Nanobody variants against ribosomal protein uS10

The target is uS10, a protein of the small ribosomal subunit. The site considered here combines a helix, neighboring strands and a connecting loop, and it offers a mixture of hydrophobic side chains, charged side chains and backbone groups.

Target sequence: MSQQARVRLAGTSPEDLDDICADVREIANKTGVELSGPVPLPTKTLEVPSRKSPDGEGTATWEHWEMRVHKRLIDIDADERALRQLMRIQVPNDVSIEIVLED

The binder is a nanobody, a single antibody domain whose framework supports three variable loops, CDR1, CDR2 and CDR3.

Starting sequence: QVQLVESGGALVQPGGSLRLSCAASGFTSSISIMRWYRQAPGKEREWVAGILLLSGITSYEDSVKGRFTISRDDARNTVYLQMNSLKPEDTAVYYCAAGGVFPPPPGPRYQYWGQGTQVTVSS

The two are predicted to dock like this:
Amino acid sequence: MSQQARVRLAGTSPEDLDDICADVREIANKTGVELSGPVPLPTKTLEVPSRKSPDGEGTATWEHWEMRVHKRLIDIDADERALRQLMRIQVPNDVSIEIVLED
Amino acid sequence: QVQLVESGGALVQPGGSLRLSCAASGFTSSISIMRWYRQAPGKEREWVAGILLLSGITSYEDSVKGRFTISRDDARNTVYLQMNSLKPEDTAVYYCAAGGVFPPPPGPRYQYWGQGTQVTVSS
Repeated sequence: MSQQARVRLAGTSPEDLDDICADVREIANKTGVELSGPVPLPTKTLEVPSRKSPDGEGTATWEHWEMRVHKRLIDIDADERALRQLMRIQVPNDVSIEIVLED
Repeated sequence: QVQLVESGGALVQPGGSLRLSCAASGFTSSISIMRWYRQAPGKEREWVAGILLLSGITSYEDSVKGRFTISRDDARNTVYLQMNSLKPEDTAVYYCAAGGVFPPPPGPRYQYWGQGTQVTVSS
């Protein structure tokens, strides 16, 4: 039973996420470990309220913004060489990467 | 957002030791990975070390393995880089970086960087 690293990616650009997924696959190929995924997870829609008119008289007008957060899941064997390469990935500012060890 | 502040950079003699600190503040409860990078004059920034905050697993660039140790203070969201047996080649500005904030806060930025701390190893 091999331990796996679960890589969770989140970001506002699906293209950037797919690029990082390709980097993870390249790491798996170079280090000779097994990889599962990438699996697209449900997109999260975040609502960000903003005040449109700060006028002190009358009714305040509110406008909301939507931000779509795309997600990917990848499992990769937790080999020392693979983990080192995962920690080295240059991650764009619009991507969040989480690496968690799983049984 | 997350703010990172590095400290501890100094001028030291070859063979000396330093400990760098990276203090994280703001929305820090979900940070999952912290990394150290360095950039020497005229060179590209390079990864030095990283730590997975949930598991405590660490990893190092080959050139620093055995000399540098990354560690953490869970209670204060502070990560340290203990640098021993310093060489002139270690001269650089050292940066910490944080990622893996979940859920991501509103806005386009999910990677956070400190301002850097200067380490100089010279006779």

Residues are numbered sequentially along each chain, without an antibody numbering scheme. On the target, the helix carries Glu80, Leu83, Arg84, Met87 and Arg88, the loop runs from Ile89 to Val95, and a strand continues from Ser96 to Leu101. All structures and outcomes here are computed predictions, not measurements, and real binding may differ. Each design is made from, and compared with, the best sequence so far, called the working design.

1. Changing serine 32 to asparagine in CDR1 leaves predicted binding about the same. Ser32 lies against target Glu98, and asparagine keeps that contact while adding a hydrogen bond to the backbone of target Ile99. The extra bond brings no clear benefit, perhaps because a polar group must give up bonds to water to form it. The starting sequence remains the working design.

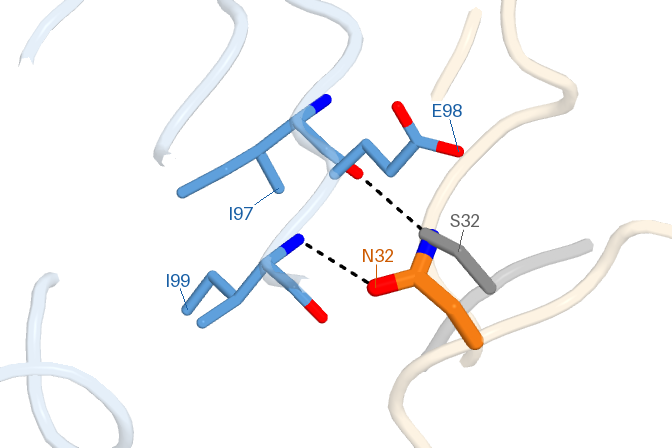
Serine 32 to asparagine beside target Ile97, Glu98 and Ile99, with the old side chain in gray, the new one in orange and target residues in blue. Throughout, dashed lines are the polar contacts of just the one model drawn; only those that persist from model to model count as bonds in the text.

2. With serine 59 to tryptophan in CDR2 and phenylalanine 102 to arginine in CDR3, the design ranks far lower. Ser59 rests on target Arg84 and Met87, and Phe102 on target Arg8, Ala10, Ser96 and Glu98, but the variant has no reliably predicted placement. Tryptophan may crowd the helix, or the new arginine may be repelled by Arg8. The two effects cannot be separated, and neither substitution is kept.

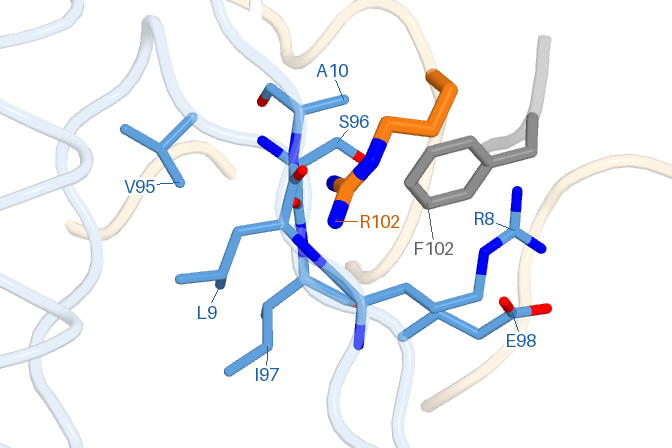
Phenylalanine 102 to arginine, laid onto the earlier design's pose, near target Arg8, Ala10, Ser96 and Glu98.

3. Valine 101 to leucine in CDR3 underperforms in silico. The backbone of Val101 forms a hydrogen bond to target Ser96, whereas with leucine the binding arrangement is uncertain. Valine branches close to the backbone and favors an extended chain, which may suit a segment lying beside a target strand. Valine stays.

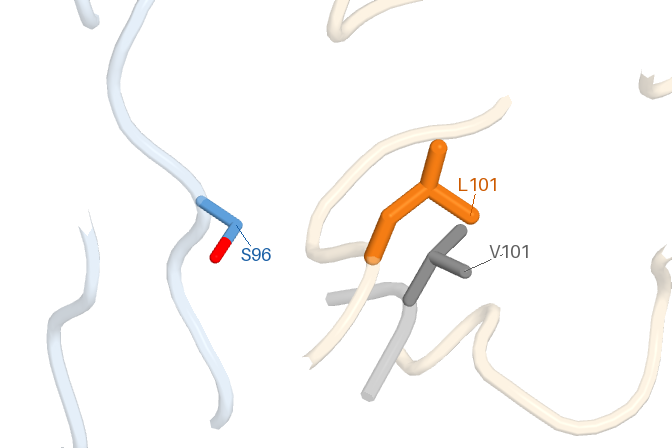
Valine 101 to leucine beside target Ser96.

4. Glycine 100 to phenylalanine in CDR3 comes out ahead in the prediction. Glycine makes a backbone-to-backbone hydrogen bond with target Ile97, while phenylalanine only brushes Ser96, Ile97 and Glu98. The new contacts appear farther along the loop: binder Phe102 meets target Lys71 and bonds through its backbone to Glu98, and binder Pro104 settles against Ser96. Replacing a flexible glycine may therefore help by reshaping CDR3. This becomes the working design.

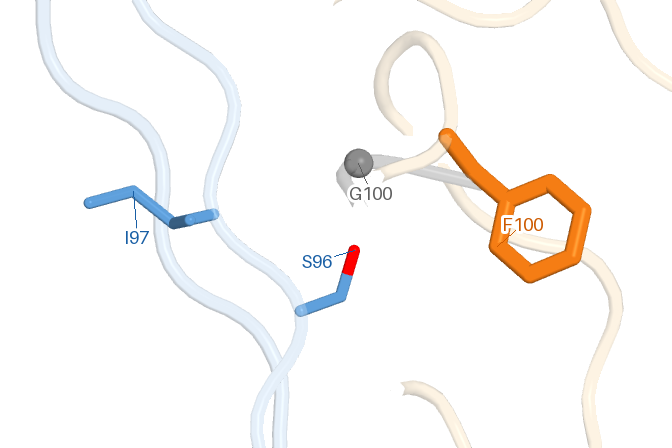
Glycine 100 to phenylalanine beside target Ser96 and Ile97.

5. After the substitution of proline 106 to tyrosine in CDR3, predicted binding is much weaker. Pro106 sits against target Leu46, and the tyrosine variant cannot be placed with confidence. The proline ring restricts the backbone, so its loss may loosen the loop, although the bulk of tyrosine could also be responsible. Proline is retained.

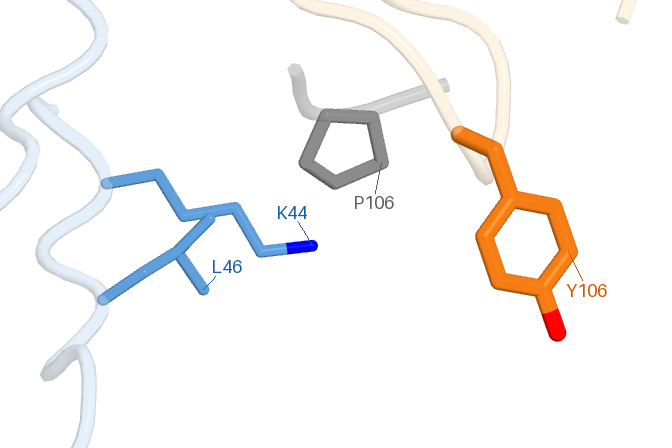
Proline 106 to tyrosine, laid onto the earlier design's pose, near target Lys44 and Leu46.

6. Isoleucine 57 to alanine in CDR2 ranks higher. Isoleucine presses against target Leu101, while the smaller alanine only grazes Leu83, Met87 and Leu101. Binder Trp47 also loses a hydrogen bond to the backbone of target Met87, and binder Tyr110 loses contact with target Gly11. These contacts do not explain the gain. Ala57 joins Phe100 in the working design.

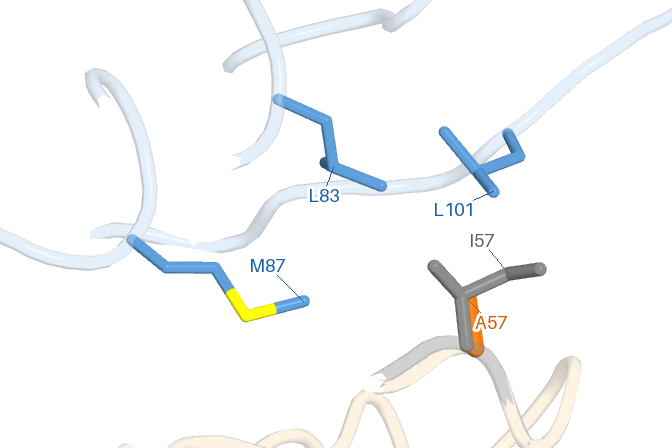
Isoleucine 57 to alanine near target Leu83, Met87 and Leu101.

7. Together, leucine 54 to serine in CDR2 and proline 108 to glycine in CDR3 outperform the working design in silico. Both positions touch the target only lightly: position 54 moves from Val100 to Ile99, and position 108 keeps Asn93 while leaving Met67 and Asp94. Elsewhere, binder Ser32 gains a hydrogen bond to the backbone of target Ile97, binder Ile33 meets Met87, and the backbone of binder Phe100 bonds to Ser96. Binder Phe102 leaves target Arg8, Leu41 and Lys71. The pair may let the loops settle more favorably, but neither substitution can be credited alone. Both are carried forward.

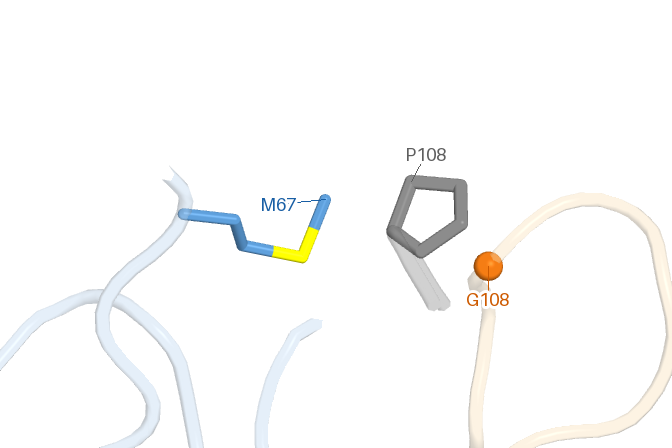
Proline 108 to glycine near target Met67.

8. Glutamine 111 to arginine in CDR3 falls far behind in the prediction. Gln111 lies against target Val91 and Asn93 and forms a hydrogen bond to the backbone of Val95. Arginine still touches Val91 and bonds to its backbone, but gives up Asn93 and Val95. Its long, charged side chain seems poorly matched to this loop, and it is not kept.

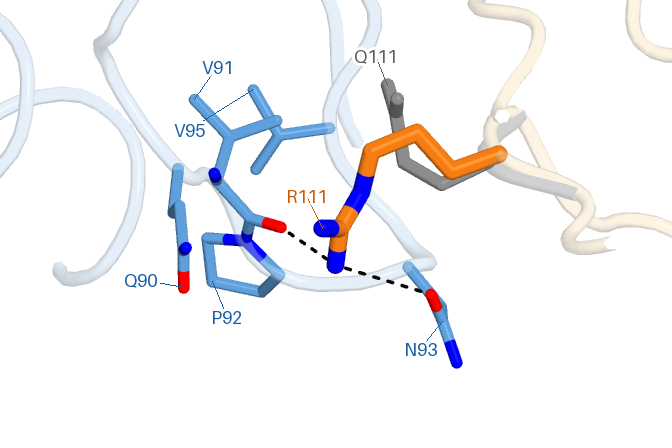
Glutamine 111 to arginine beside target Val91, Pro92, Asn93 and Val95.

9. Glutamine 111 to histidine ranks about level with the working design. Histidine preserves the contacts with target Val91 and Asn93 and the bond to the Val95 backbone, and adds a bond to the Pro92 backbone. Its ring nitrogens can plausibly do the job of the glutamine amide at a similar reach. With no clear advantage to the change, glutamine stays.

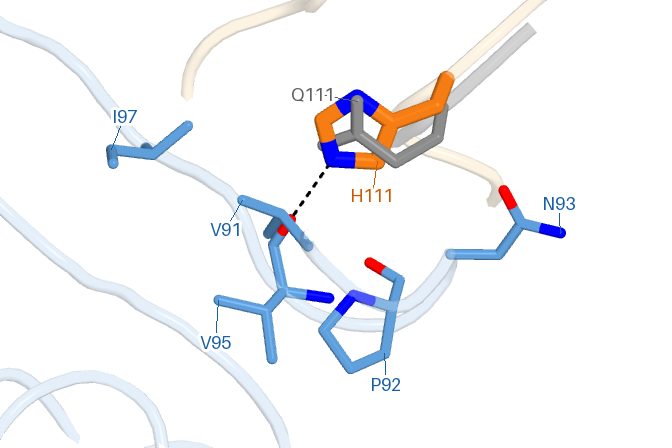
Glutamine 111 to histidine beside target Val91, Pro92, Asn93 and Val95.

10. For valine 101 to tryptophan, predicted binding is weaker. Val101 now rests on target Glu98, whereas tryptophan spreads across Arg8, Leu9, Ala10, Ser96, Ile97 and Glu98. Wider contact is thus no guarantee of a better design. As with leucine in design 3, losing valine's compact, branched shape may disturb the local backbone. The working design is unchanged.

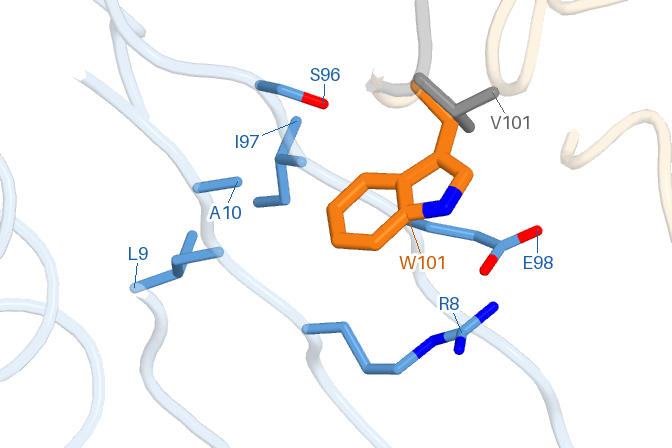
Valine 101 to tryptophan beside target Arg8 to Ala10 and Ser96 to Glu98.

11. Arginine 35 to methionine in CDR1 underperforms by a wide margin in silico. Arg35 donates a hydrogen bond to the backbone of target Met87, near the end of the helix, and the variant yields no dependable model of the complex. Methionine is long and flexible but has no side-chain donor, which may account for the loss. Arginine is retained.

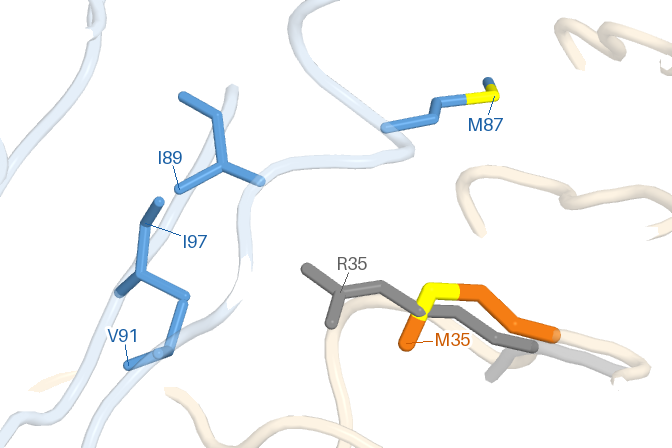
Arginine 35 to methionine near target Met87, Ile89, Val91 and Ile97.

12. The design with glutamine 111 to methionine ranks lower. The hydrogen bond to the backbone of target Val95 disappears, and only faint contact with Val91 and Asn93 remains. Since methionine is close to glutamine in size, the result suggests that the polar tip matters here. The substitution is dropped.

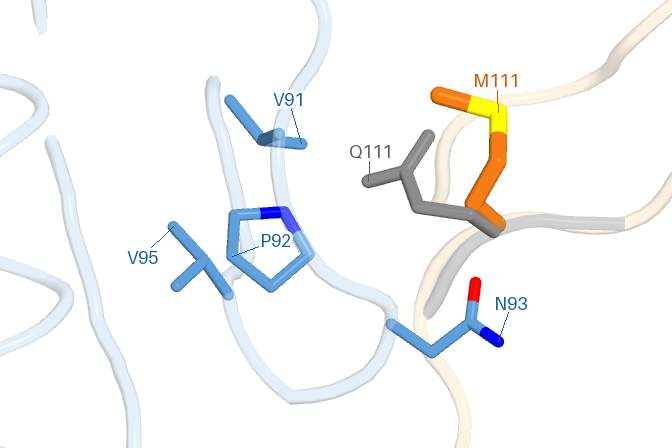
Glutamine 111 to methionine beside target Val91, Pro92, Asn93 and Val95.

13. Combining phenylalanine 100 to glycine with tyrosine 110 to glycine, both in CDR3, makes predicted binding much weaker. Position 100 loses its backbone bond to target Ser96. Position 110 keeps its backbone pairing with target Asn93 but no longer covers Asp94, Val95 and Ser96. The nanobody shifts, losing the bond from its Ser32 to target Ile97 and the contacts of its Val101 with Glu98 and its Phe102 with Lys44. Two glycines probably cost both packing and rigidity, though their shares are unknown. Neither is kept.

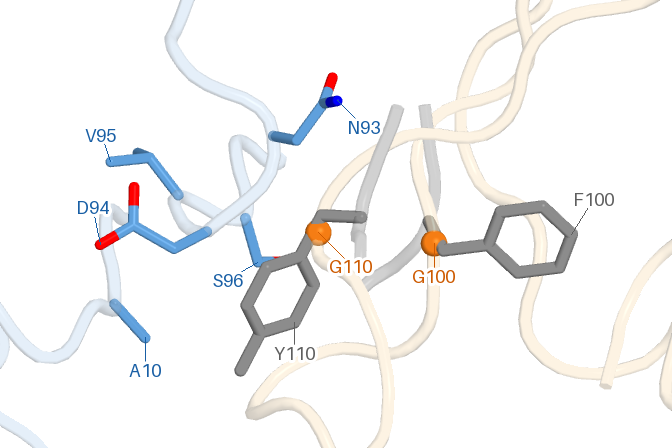
Phenylalanine 100 to glycine and tyrosine 110 to glycine near target Ala10 and Asn93 to Ser96.

14. Serine 32 to methionine comes out far behind in the prediction. In the working design, Ser32 bonds to the backbone of target Ile97 and touches Glu98, but with methionine no trustworthy arrangement emerges. Given that asparagine is tolerated in design 1, this position appears to suit a small polar residue able to bond to the strand. Serine stays.

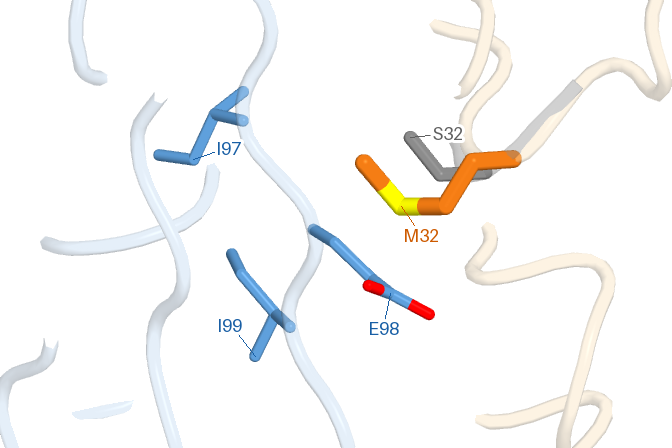
Serine 32 to methionine beside target Ile97, Glu98 and Ile99.

15. Glutamine 111 to lysine ranks much lower. Lysine merely skims target Val91 and Asn93 and lacks the bond to Val95, while binder Leu52 loses contact with target Leu101. Arginine, methionine and lysine all lose the Val95 bond and fall behind, whereas histidine keeps it and holds level, so that bond is a likely reason for the pattern. Glutamine is retained.

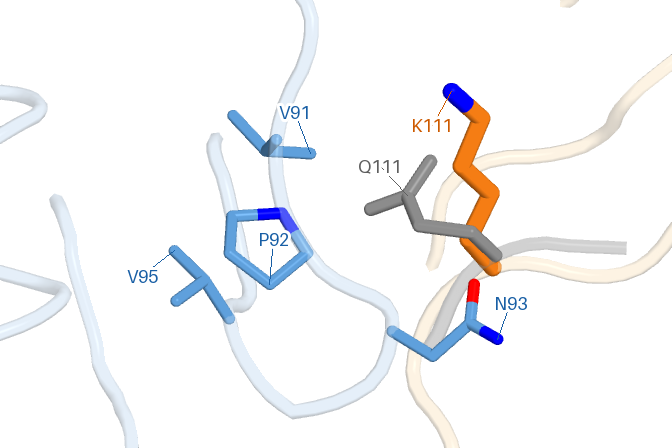
Glutamine 111 to lysine beside target Val91, Pro92, Asn93 and Val95.

16. With isoleucine 31 to serine in CDR1, the design greatly underperforms in silico. Neither residue makes a consistent contact with the target, so the interface offers no direct explanation. Isoleucine may support the shape of CDR1 from within the nanobody, and it stays in the working design.

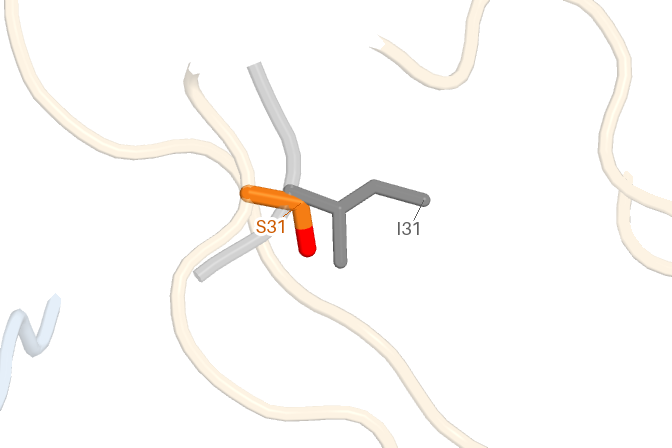
Isoleucine 31 to serine, with no target residue near enough to be drawn.

17. Phenylalanine 100 to glycine on its own leaves the design far behind in the prediction. Glycine trades the backbone bond to target Ser96 for one with Ile97. Binder Phe102 gains target Arg8 and Glu98 but loses Lys44, and binder Tyr110 gains Gly11. Meanwhile, binder Ser32 loses its bond to Ile97 and binder Val101 leaves Glu98. This agrees with design 4 in suggesting that Phe100 organizes the loop. It also means that the drop in design 13 cannot establish how much Tyr110 contributes. Phenylalanine is kept.

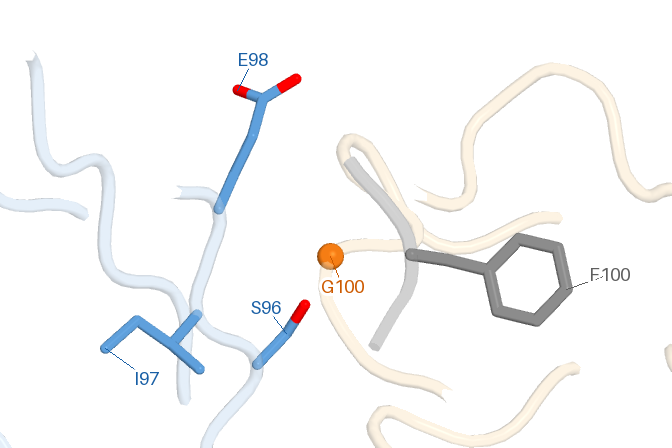
Phenylalanine 100 to glycine, with the old binder laid onto the new pose, near target Ser96, Ile97 and Glu98.

18. For arginine 35 to phenylalanine, predicted binding is far weaker. The aromatic ring cannot supply arginine's hydrogen bond to the backbone of target Met87, and the variant's position on the target is unresolved. Alongside design 11, this suggests that hydrophobic bulk is no substitute for a long hydrogen bond donor here. Arginine remains.

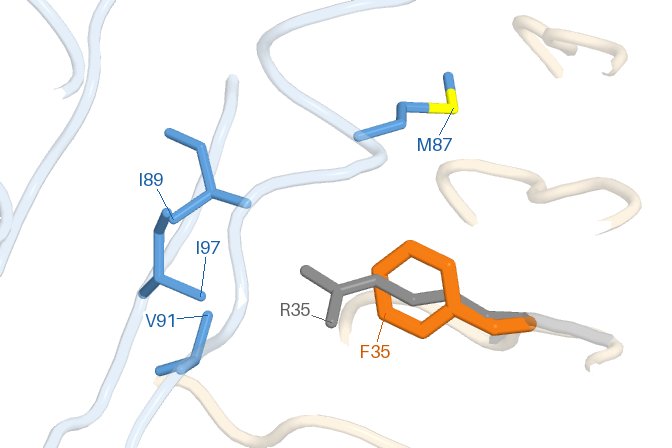
Arginine 35 to phenylalanine, laid onto the earlier design's pose, near target Met87, Ile89, Val91 and Ile97.

The best of the series is design 7, which carries leucine 54 to serine, isoleucine 57 to alanine, glycine 100 to phenylalanine and proline 108 to glycine. It ranks far higher than the starting sequence, and its interface is predicted with confidence.

Final sequence: QVQLVESGGALVQPGGSLRLSCAASGFTSSISIMRWYRQAPGKEREWVAGILLSSGATSYEDSVKGRFTISRDDARNTVYLQMNSLKPEDTAVYYCAAGFVFPPPPGGRYQYWGQGTQVTVSS

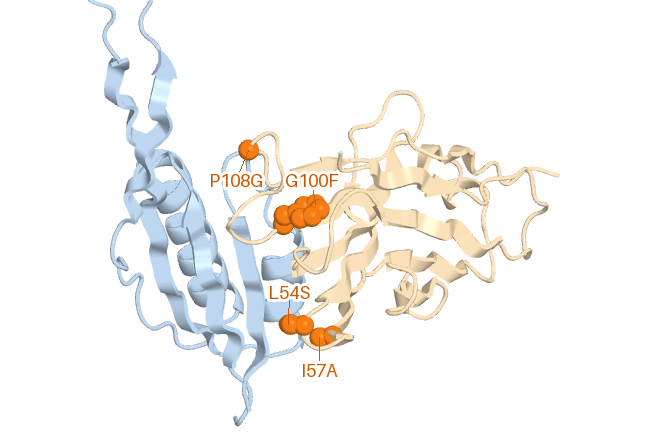
The whole final complex, with the target in pale blue, the binder in pale orange and the side chains that differ from the start as orange spheres.

Against this target, the predictions favor a binder that reaches the backbone with polar side chains of suitable length. These are arginine at position 35 for target Met87, a small polar residue at 32 for the strand around Ile97, and glutamine or histidine at 111 for Val95. In CDR3 they favor phenylalanine at 100, valine at 101 and proline at 106, probably in part for the shape these give the loop, and in CDR1 they favor isoleucine over serine at 31. Smaller residues are preferred at 57, as alanine, and at 54 and 108, as serine and glycine taken together.

In the modelled complex, binder Ile33, Trp47, Leu52 and Ser59 surround target Met87, while binder Asp62 and Lys65 form salt bridges with target Arg84 and Glu80, respectively. The binder's aromatic Phe102 lies against target Lys44 and Val69, and its Tyr110 covers Asp94 to Ser96, although none of these positions is tested alone. The predictions disfavor hydrophobic replacements for the polar residues at 32, 35 and 111, long positive side chains at 111, larger residues at 101, tyrosine at 106, glycine at 100, and the pairing of tryptophan at 59 with arginine at 102.